Researcher: A tryptophan sits among leucines and acidic residues at this site on an ASCH domain-containing protein from Bacteroidota. The binder is a nanobody, numbered sequentially.

Target: MKTISIRQPWASLICHGIKDIENRTWSCPKKYLGQRVLIHSSGKPLNYDNFYDSILTNEQLLALPENKEWKDFNFCTGSIIGSVKIVDCVQNHSSIWAEKGVYNWVLKDAILFDKPISNVKGKLSFWDYPYCGIEER

Starting nanobody: EVQLVESGGGLVQTGGSLRLSCTASGSISSLVLAGWYRQVPGTQYELVAGISRSGRTSYEDSVKGRFTISRDNAKNTLYLQMNSLKPEDTGMYYCAGINLRSTSRSWGQGTQVTVSS

The predicted pose of the binder on its target:
């Protein structure tokens, strides 16, 4: 199944259905529009004390679900954490998650796995992971 | 837990000014996004003005250019300068902030702002 690597915290925010855009400097190939892809989480472990101010805008902070602890988002790395459907690729999307000057891949129907698939190395672009289409335990 | 106490509300005529103050019992810097919220009748609380820990500000469109949020960390106080007030600005104003280690909020008791025509 096709997989894309995304740095935390963005990977978990996508799989929770909070972040509806993936920002890339390259256009999503048309053959992947309408396709479900696995989300591989990458990057270093987050510092929960400071990541808000350095990473999120005030609007993005307000978009987070209330009354959650940061551990409830499960910002694990090196893991396949869920899947999402890529439905469009545009520029200058109005979402609070869209960056200007890049391509905004529009995401829908996010799935967060109950149990991440750990110890997976990420790759560039779209890459193949042997997945049976049933959520693993 | 941070306790928040508002002051500075009152009755003012259209075109007038008010300055709201919010004093924190603990460190106001423990709030990731501190701000002023207004309850719109029949709806949820909406952020009128906010200031992040690093000093980034944001404003509701209807108040941009008229309201100014500021923070004095040494006095543990958040301010809202409200200029060119309109009857539509009438409401209960709450000081609140997002806590540092969670997405929970600390809320003040509110202060009434009434703008007469």

How do they meet?

Modeller: All structures and binding effects here are computed, not measured. The target's tryptophan, Trp70, lies against binder Thr103, which also hydrogen-bonds to the target backbone from Pro65 to Lys68. Binder Leu33 and Ile98 cover target leucines, and several arginines reach acidic side chains or backbone.

Researcher: Does a design with arginine 56 to asparagine, serine 102 to phenylalanine and threonine 103 to asparagine exceed, retain or fall short of the starting binding?

Modeller: It is predicted to fall short. No reliable pose emerges, so the cause is uncertain, but Thr103's network and Arg56's bonds to the target backbone are both at stake.

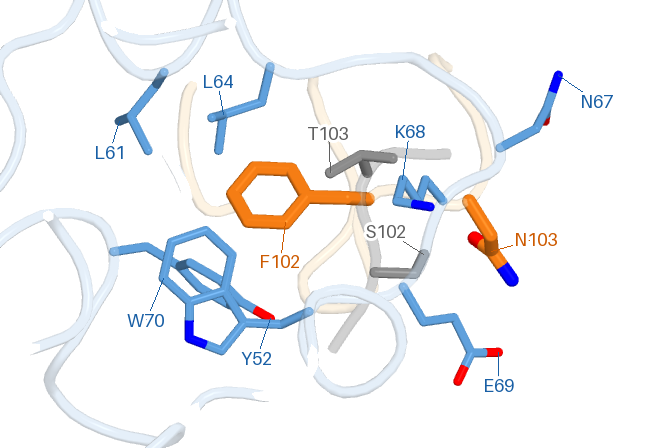
Threonine 103 to asparagine and serine 102 to phenylalanine near target Lys68, Glu69 and Trp70, with old side chains gray, new ones orange and the target blue. Each close-up shows one of several predicted models, with close polar atoms joined by dashes; some don't hold up in repeat predictions, and the text doesn't count them.

Researcher: Should serine 52 to glycine, isoleucine 98 to phenylalanine and serine 102 to leucine be avoided?

Modeller: Together, yes: predicted binding drops sharply, and the pose is unresolved. Ile98 rests on target Leu61, where a rigid ring may fit poorly.

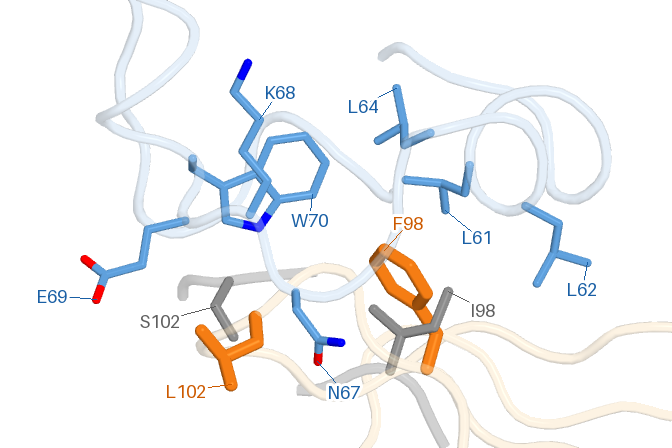
Serine 102 to leucine and isoleucine 98 to phenylalanine near target Leu61, Leu62 and Glu69.

Researcher: Suppose serine 54 to proline, threonine 57 to isoleucine and serine 104 to threonine were present. Would it be a poorer binder?

Modeller: No, a better one in the prediction. Pro54 gives up a backbone hydrogen bond to target Asp53 but still lies against it, and binder Leu33 gains contact with target Leu61. The other two only graze the target. Proline may stiffen CDR2, though its share is unknown. This becomes the parent sequence for further replacements.

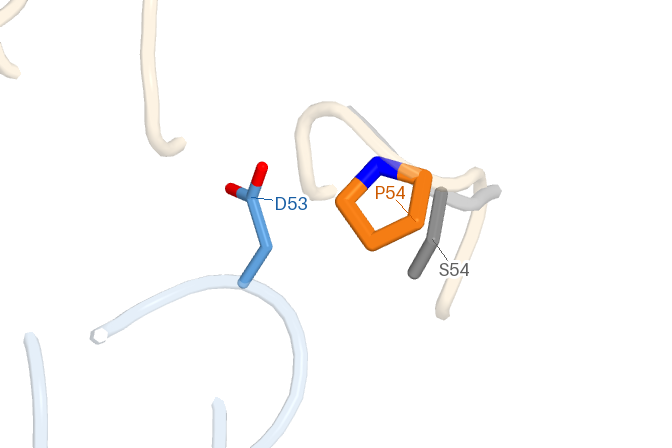
Serine 54 to proline beside target Asp53.

Researcher: Can leucine 33 to serine, glycine 50 to tyrosine, arginine 56 to valine and isoleucine 98 to leucine be regarded as beneficial?

Modeller: No, they are predicted to be highly detrimental, with no dependable pose. Serine would cover less of target Leu61 and Leu62, and valine cannot make Arg56's side-chain hydrogen bonds.

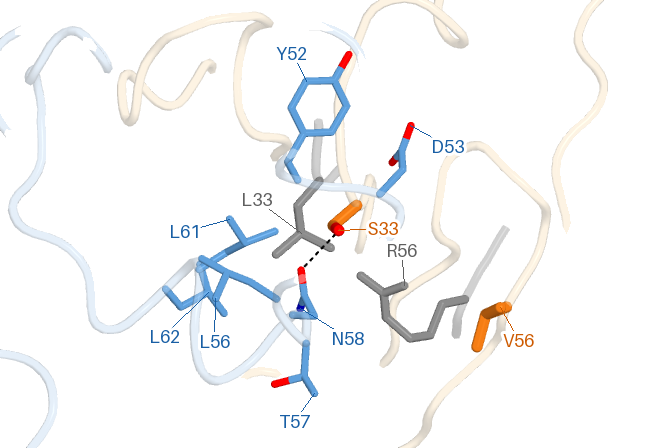
Arginine 56 to valine and leucine 33 to serine near target Asp53, Asn58 and Leu62.

Researcher: Do arginine 56 to lysine, serine 102 to arginine, threonine 103 to isoleucine and threonine 104 to arginine tighten or loosen the modelled complex?

Modeller: They loosen it. Arg102 gains a salt bridge to target Glu69, but Lys56 keeps only a backbone bond to target Asn58. Ile103 still fits against target Trp70, yet lacks the hydroxyl for bonding to the nearby loop. Those losses probably outweigh the new bridge.

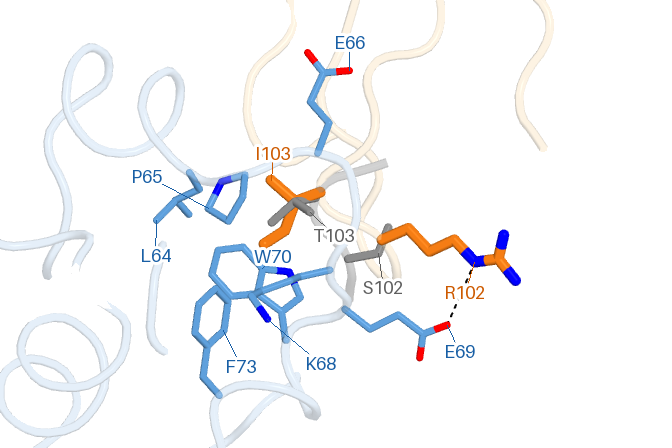
Threonine 103 to isoleucine and serine 102 to arginine near target Lys68, Glu69 and Trp70.

Researcher: With serine 58 to tyrosine, arginine 101 to valine, threonine 104 to serine and arginine 105 to methionine, would the complex be more or less stable?

Modeller: Much less stable, by prediction, and its geometry is uncertain. The parent's arginines pair with target Asp49 and Glu66, which uncharged replacements cannot do.

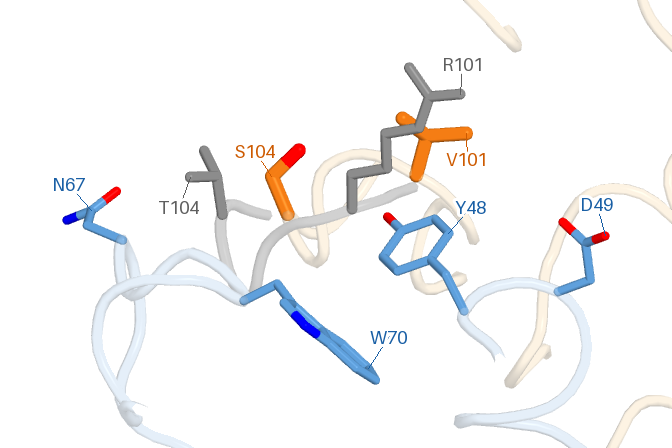
Arginine 101 to valine and threonine 104 to serine near target Asp49, Asn67 and Trp70.

Researcher: How does a design with serine 58 to threonine, leucine 100 to arginine and threonine 104 to leucine compare with the parent sequence?

Modeller: Its computed binding falls short. Arg100 trades contact with target Tyr52 for a salt bridge to Asp49, Thr58 keeps a hydrogen bond to target Asn58, and Leu104 hardly meets the target. Binder Arg56 loses its side-chain bond to Asn58, but the contacts don't clearly explain the decline.

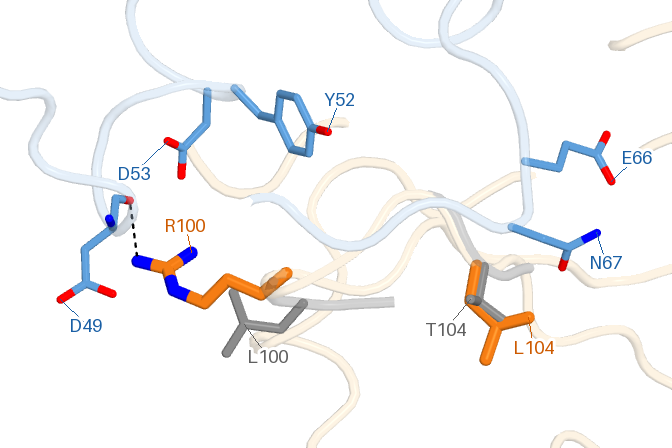
Leucine 100 to arginine and threonine 104 to leucine near target Asp49, Tyr52 and Asn67.

Researcher: Should I avoid combining leucine 33 to glutamine, serine 52 to histidine and serine 58 to threonine?

Modeller: Yes, expected binding drops steeply. With no trustworthy pose, I can only infer that polar glutamine suits the target's leucines poorly, or that histidine crowds target Asn58.

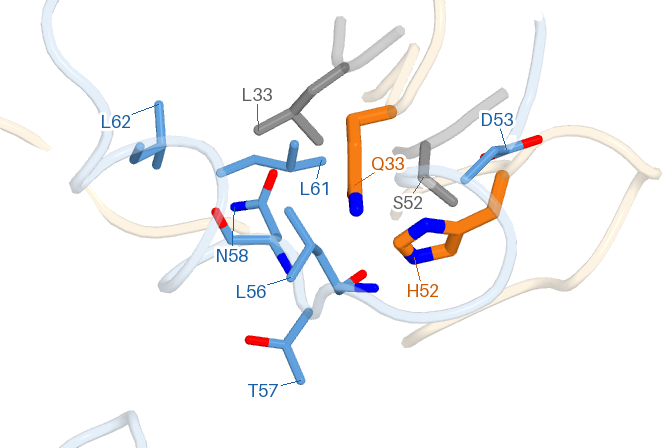
Leucine 33 to glutamine and serine 52 to histidine near target Asn58, Leu61 and Leu62.

Researcher: Would leucine 33 to arginine, arginine 101 to leucine, serine 102 to histidine and arginine 105 to glutamate make a poorer binder?

Modeller: Yes, a far poorer one is predicted, without a settled pose. Arg33 would bring charge to the target's leucines, while Glu105 could repel target Glu66, formerly a salt-bridge partner.

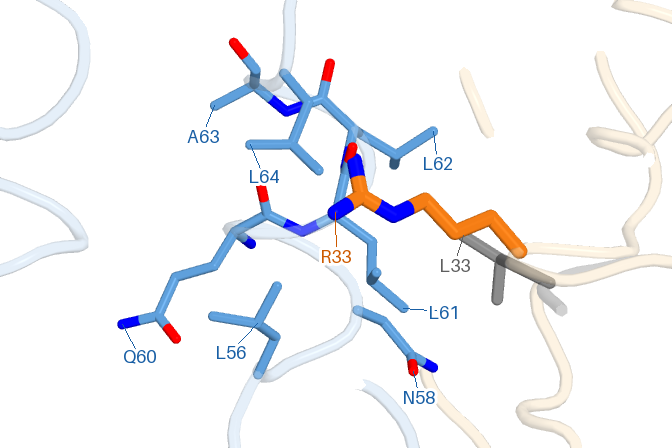
Leucine 33 to arginine, laid onto the parent's pose, near target Asn58, Leu61 and Leu62.

Researcher: Are arginine 53 to leucine, proline 54 to histidine and threonine 103 to aspartate beneficial?

Modeller: No, they are strongly detrimental in the model, which finds no convincing placement. Leucine cannot keep the salt bridge to target Asp53, and Asp103 would put negative charge near target Glu66 and backbone carbonyls.

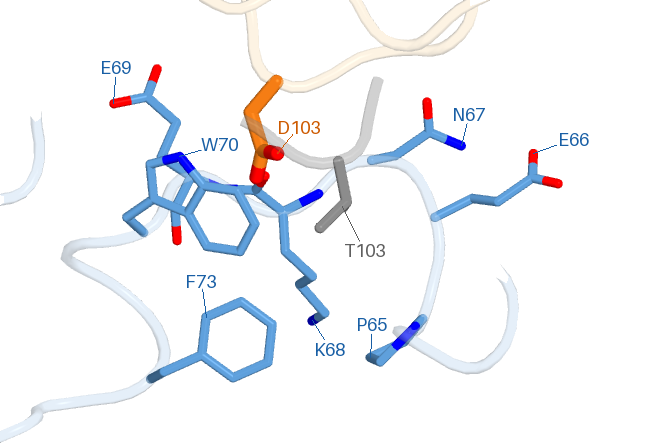
Threonine 103 to aspartate, laid onto the parent's pose, near target Glu66, Lys68 and Trp70.

Researcher: Do serine 29 to leucine, serine 30 to asparagine, serine 58 to threonine and leucine 100 to arginine tighten or loosen the modelled complex?

Modeller: They tighten it, and this becomes the parent sequence. Arg100 leaves target Tyr52, bridges to Asp49 and bonds through its backbone to Tyr48. Thr58 still bonds to target Asn58, while binder Val32 and Leu47 lose their leucine contacts.

Thr58 and Arg100 also appeared in a weaker design, so context matters. Here Thr104 stays and Arg56 keeps its bonds. Binder positions 29 and 30 make no lasting target contact, so any contribution is probably indirect.

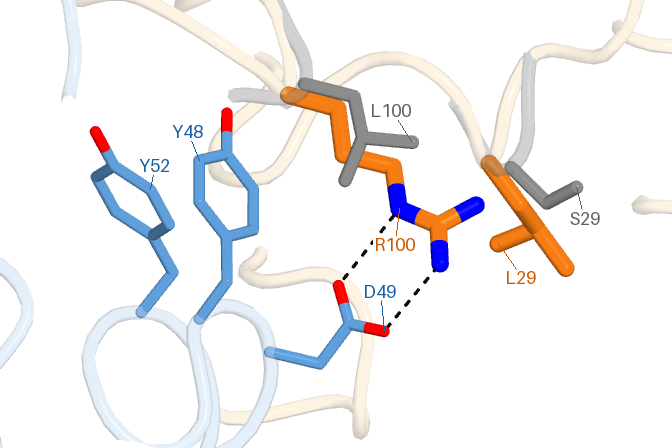
Leucine 100 to arginine and serine 29 to leucine, with target Tyr48, Asp49 and Tyr52.

Researcher: If arginine 56 to glycine, arginine 100 to tyrosine, arginine 101 to glutamine and serine 102 to methionine went in, how stable would the complex be?

Modeller: Far less stable, as computed. Gly56 keeps only its backbone bond to target Asn58. Tyr100 and Gln101 bond through backbone to target Trp70, but target Asp49 loses its salt bridges to binder positions 53 and 100. Removing three positive charges probably suits this acidic surface badly.

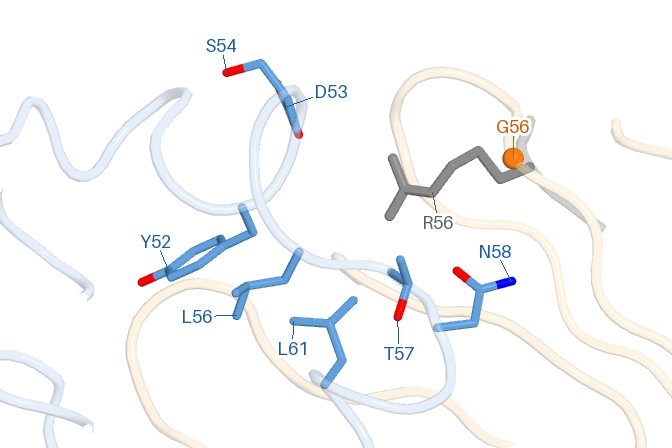
Arginine 56 to glycine near target Asp53, Leu56 and Asn58.

Researcher: Does a design with leucine 33 to glutamate, serine 52 to tyrosine, arginine 53 to tyrosine and serine 102 to tyrosine retain the parent's binding?

Modeller: It is predicted to fall far short, with no credible pose. Glu33 would face hydrophobic leucines, and Tyr53 cannot form salt bridges with target Asp49 and Asp53.

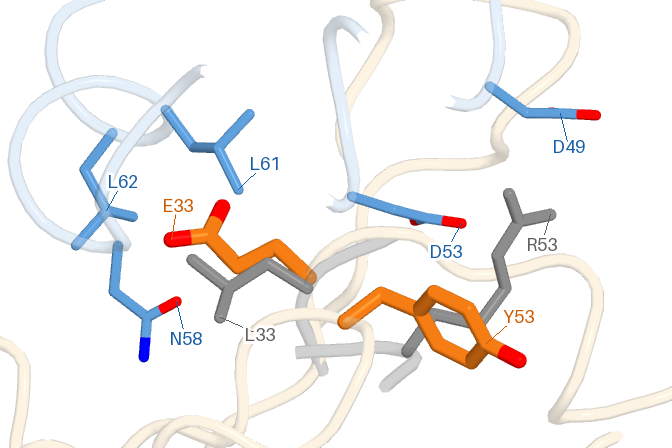
Arginine 53 to tyrosine and leucine 33 to glutamate, laid onto the parent's pose, near target Asp49, Asp53 and Leu61.

Researcher: Should arginine 53 to isoleucine, isoleucine 98 to tyrosine and serine 102 to arginine be avoided?

Modeller: As a set, yes: modelled binding drops heavily. Ile53 touches target Asp53 but forms no salt bridges, and binder Arg100 loses its bridge to Asp49. Tyr98 keeps target Leu62 but loses Leu61, and Arg102 merely rests against target Glu69.

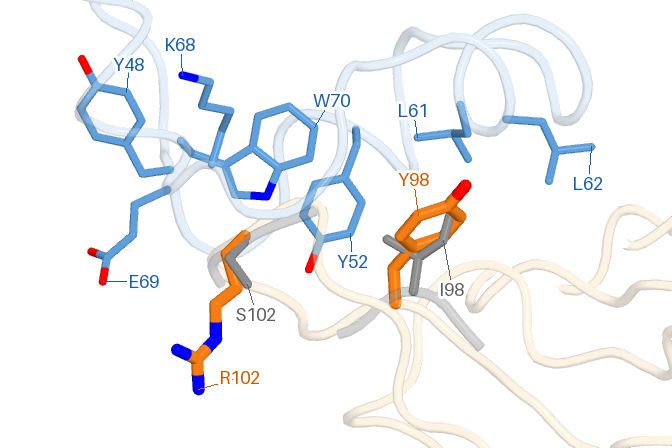
Serine 102 to arginine and isoleucine 98 to tyrosine near target Leu61, Leu62 and Glu69.

Researcher: Suppose isoleucine 57 to methionine, arginine 101 to lysine and arginine 105 to tyrosine were present. Would binding be poorer?

Modeller: Yes, much poorer in the prediction. Met57 stays peripheral, and Lys101 exchanges target Tyr48 for a backbone bond to Trp70. Tyr105 touches target Glu66 but loses the salt bridge and the bond to Leu62's backbone, a plausible cost.

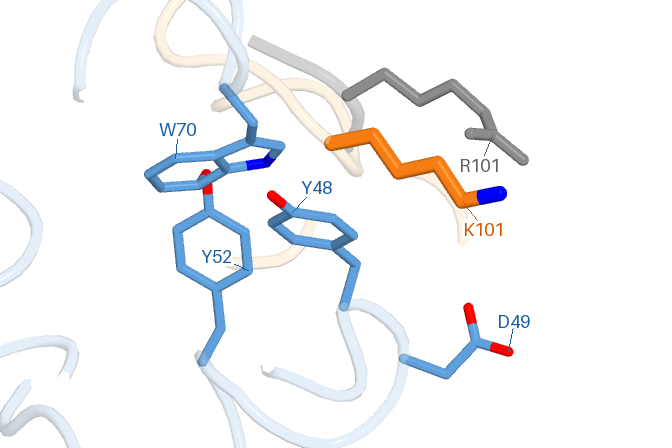
Arginine 101 to lysine near target Tyr48, Asp49 and Trp70.

Researcher: Can proline 54 to arginine, arginine 56 to leucine, serine 102 to lysine and arginine 105 to histidine be considered beneficial?

Modeller: No, they are predicted to be very detrimental. Leu56 loses the side-chain hydrogen bonds, His105 has only a hydrogen bond in place of the bridge to target Glu66, and binder Arg53 loses target Asp49. Arg54 and Lys102 touch target Asp53 and Glu69 without bridging, suggesting that charge needs precise placement.

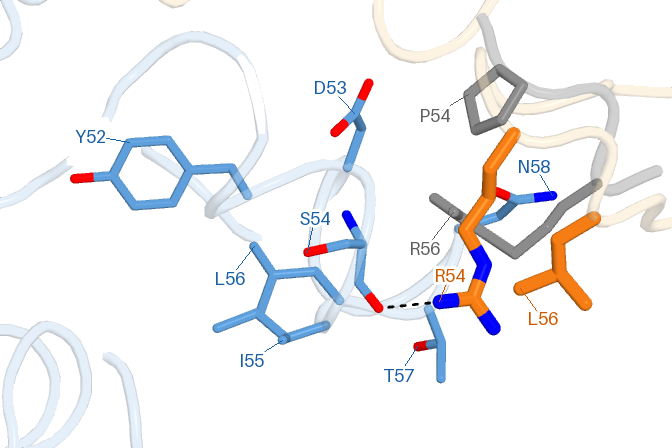
Arginine 56 to leucine and proline 54 to arginine near target Asp53, Ser54 and Asn58.

Researcher: Which design is best overall, and what does this target want?

Modeller: The best carries Leu29, Asn30, Pro54, Ile57, Thr58, Arg100 and Thr104. It is predicted to bind far better than the start, with moderate confidence in its interface.

Final nanobody: EVQLVESGGGLVQTGGSLRLSCTASGSILNLVLAGWYRQVPGTQYELVAGISRPGRITYEDSVKGRFTISRDNAKNTLYLQMNSLKPEDTGMYYCAGINRRSTTRSWGQGTQVTVSS

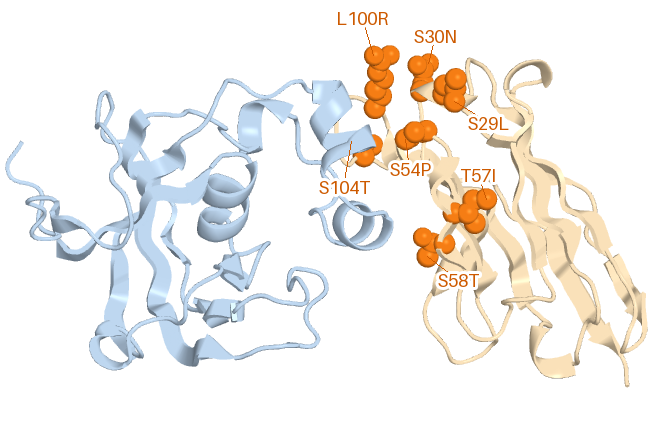
The whole final complex, target pale blue and binder pale orange, with side chains that differ from the start as orange spheres.

Modeller: Replacements came in groups, so individual preferences are inferences. The predictions favor binder arginines at 53 and 100 for the target's aspartates, at 56 for its backbone and Asn58, at 101 against Tyr48, and at 105 for Glu66. They favor aliphatic Leu33 and Ile98 over the target's leucines, and Thr103, whose small side chain both packs and hydrogen-bonds along the target loop. They disfavor polar or charged residues at 33, rings at 98, larger side chains at 102, and giving up established arginine contacts for positive charge elsewhere.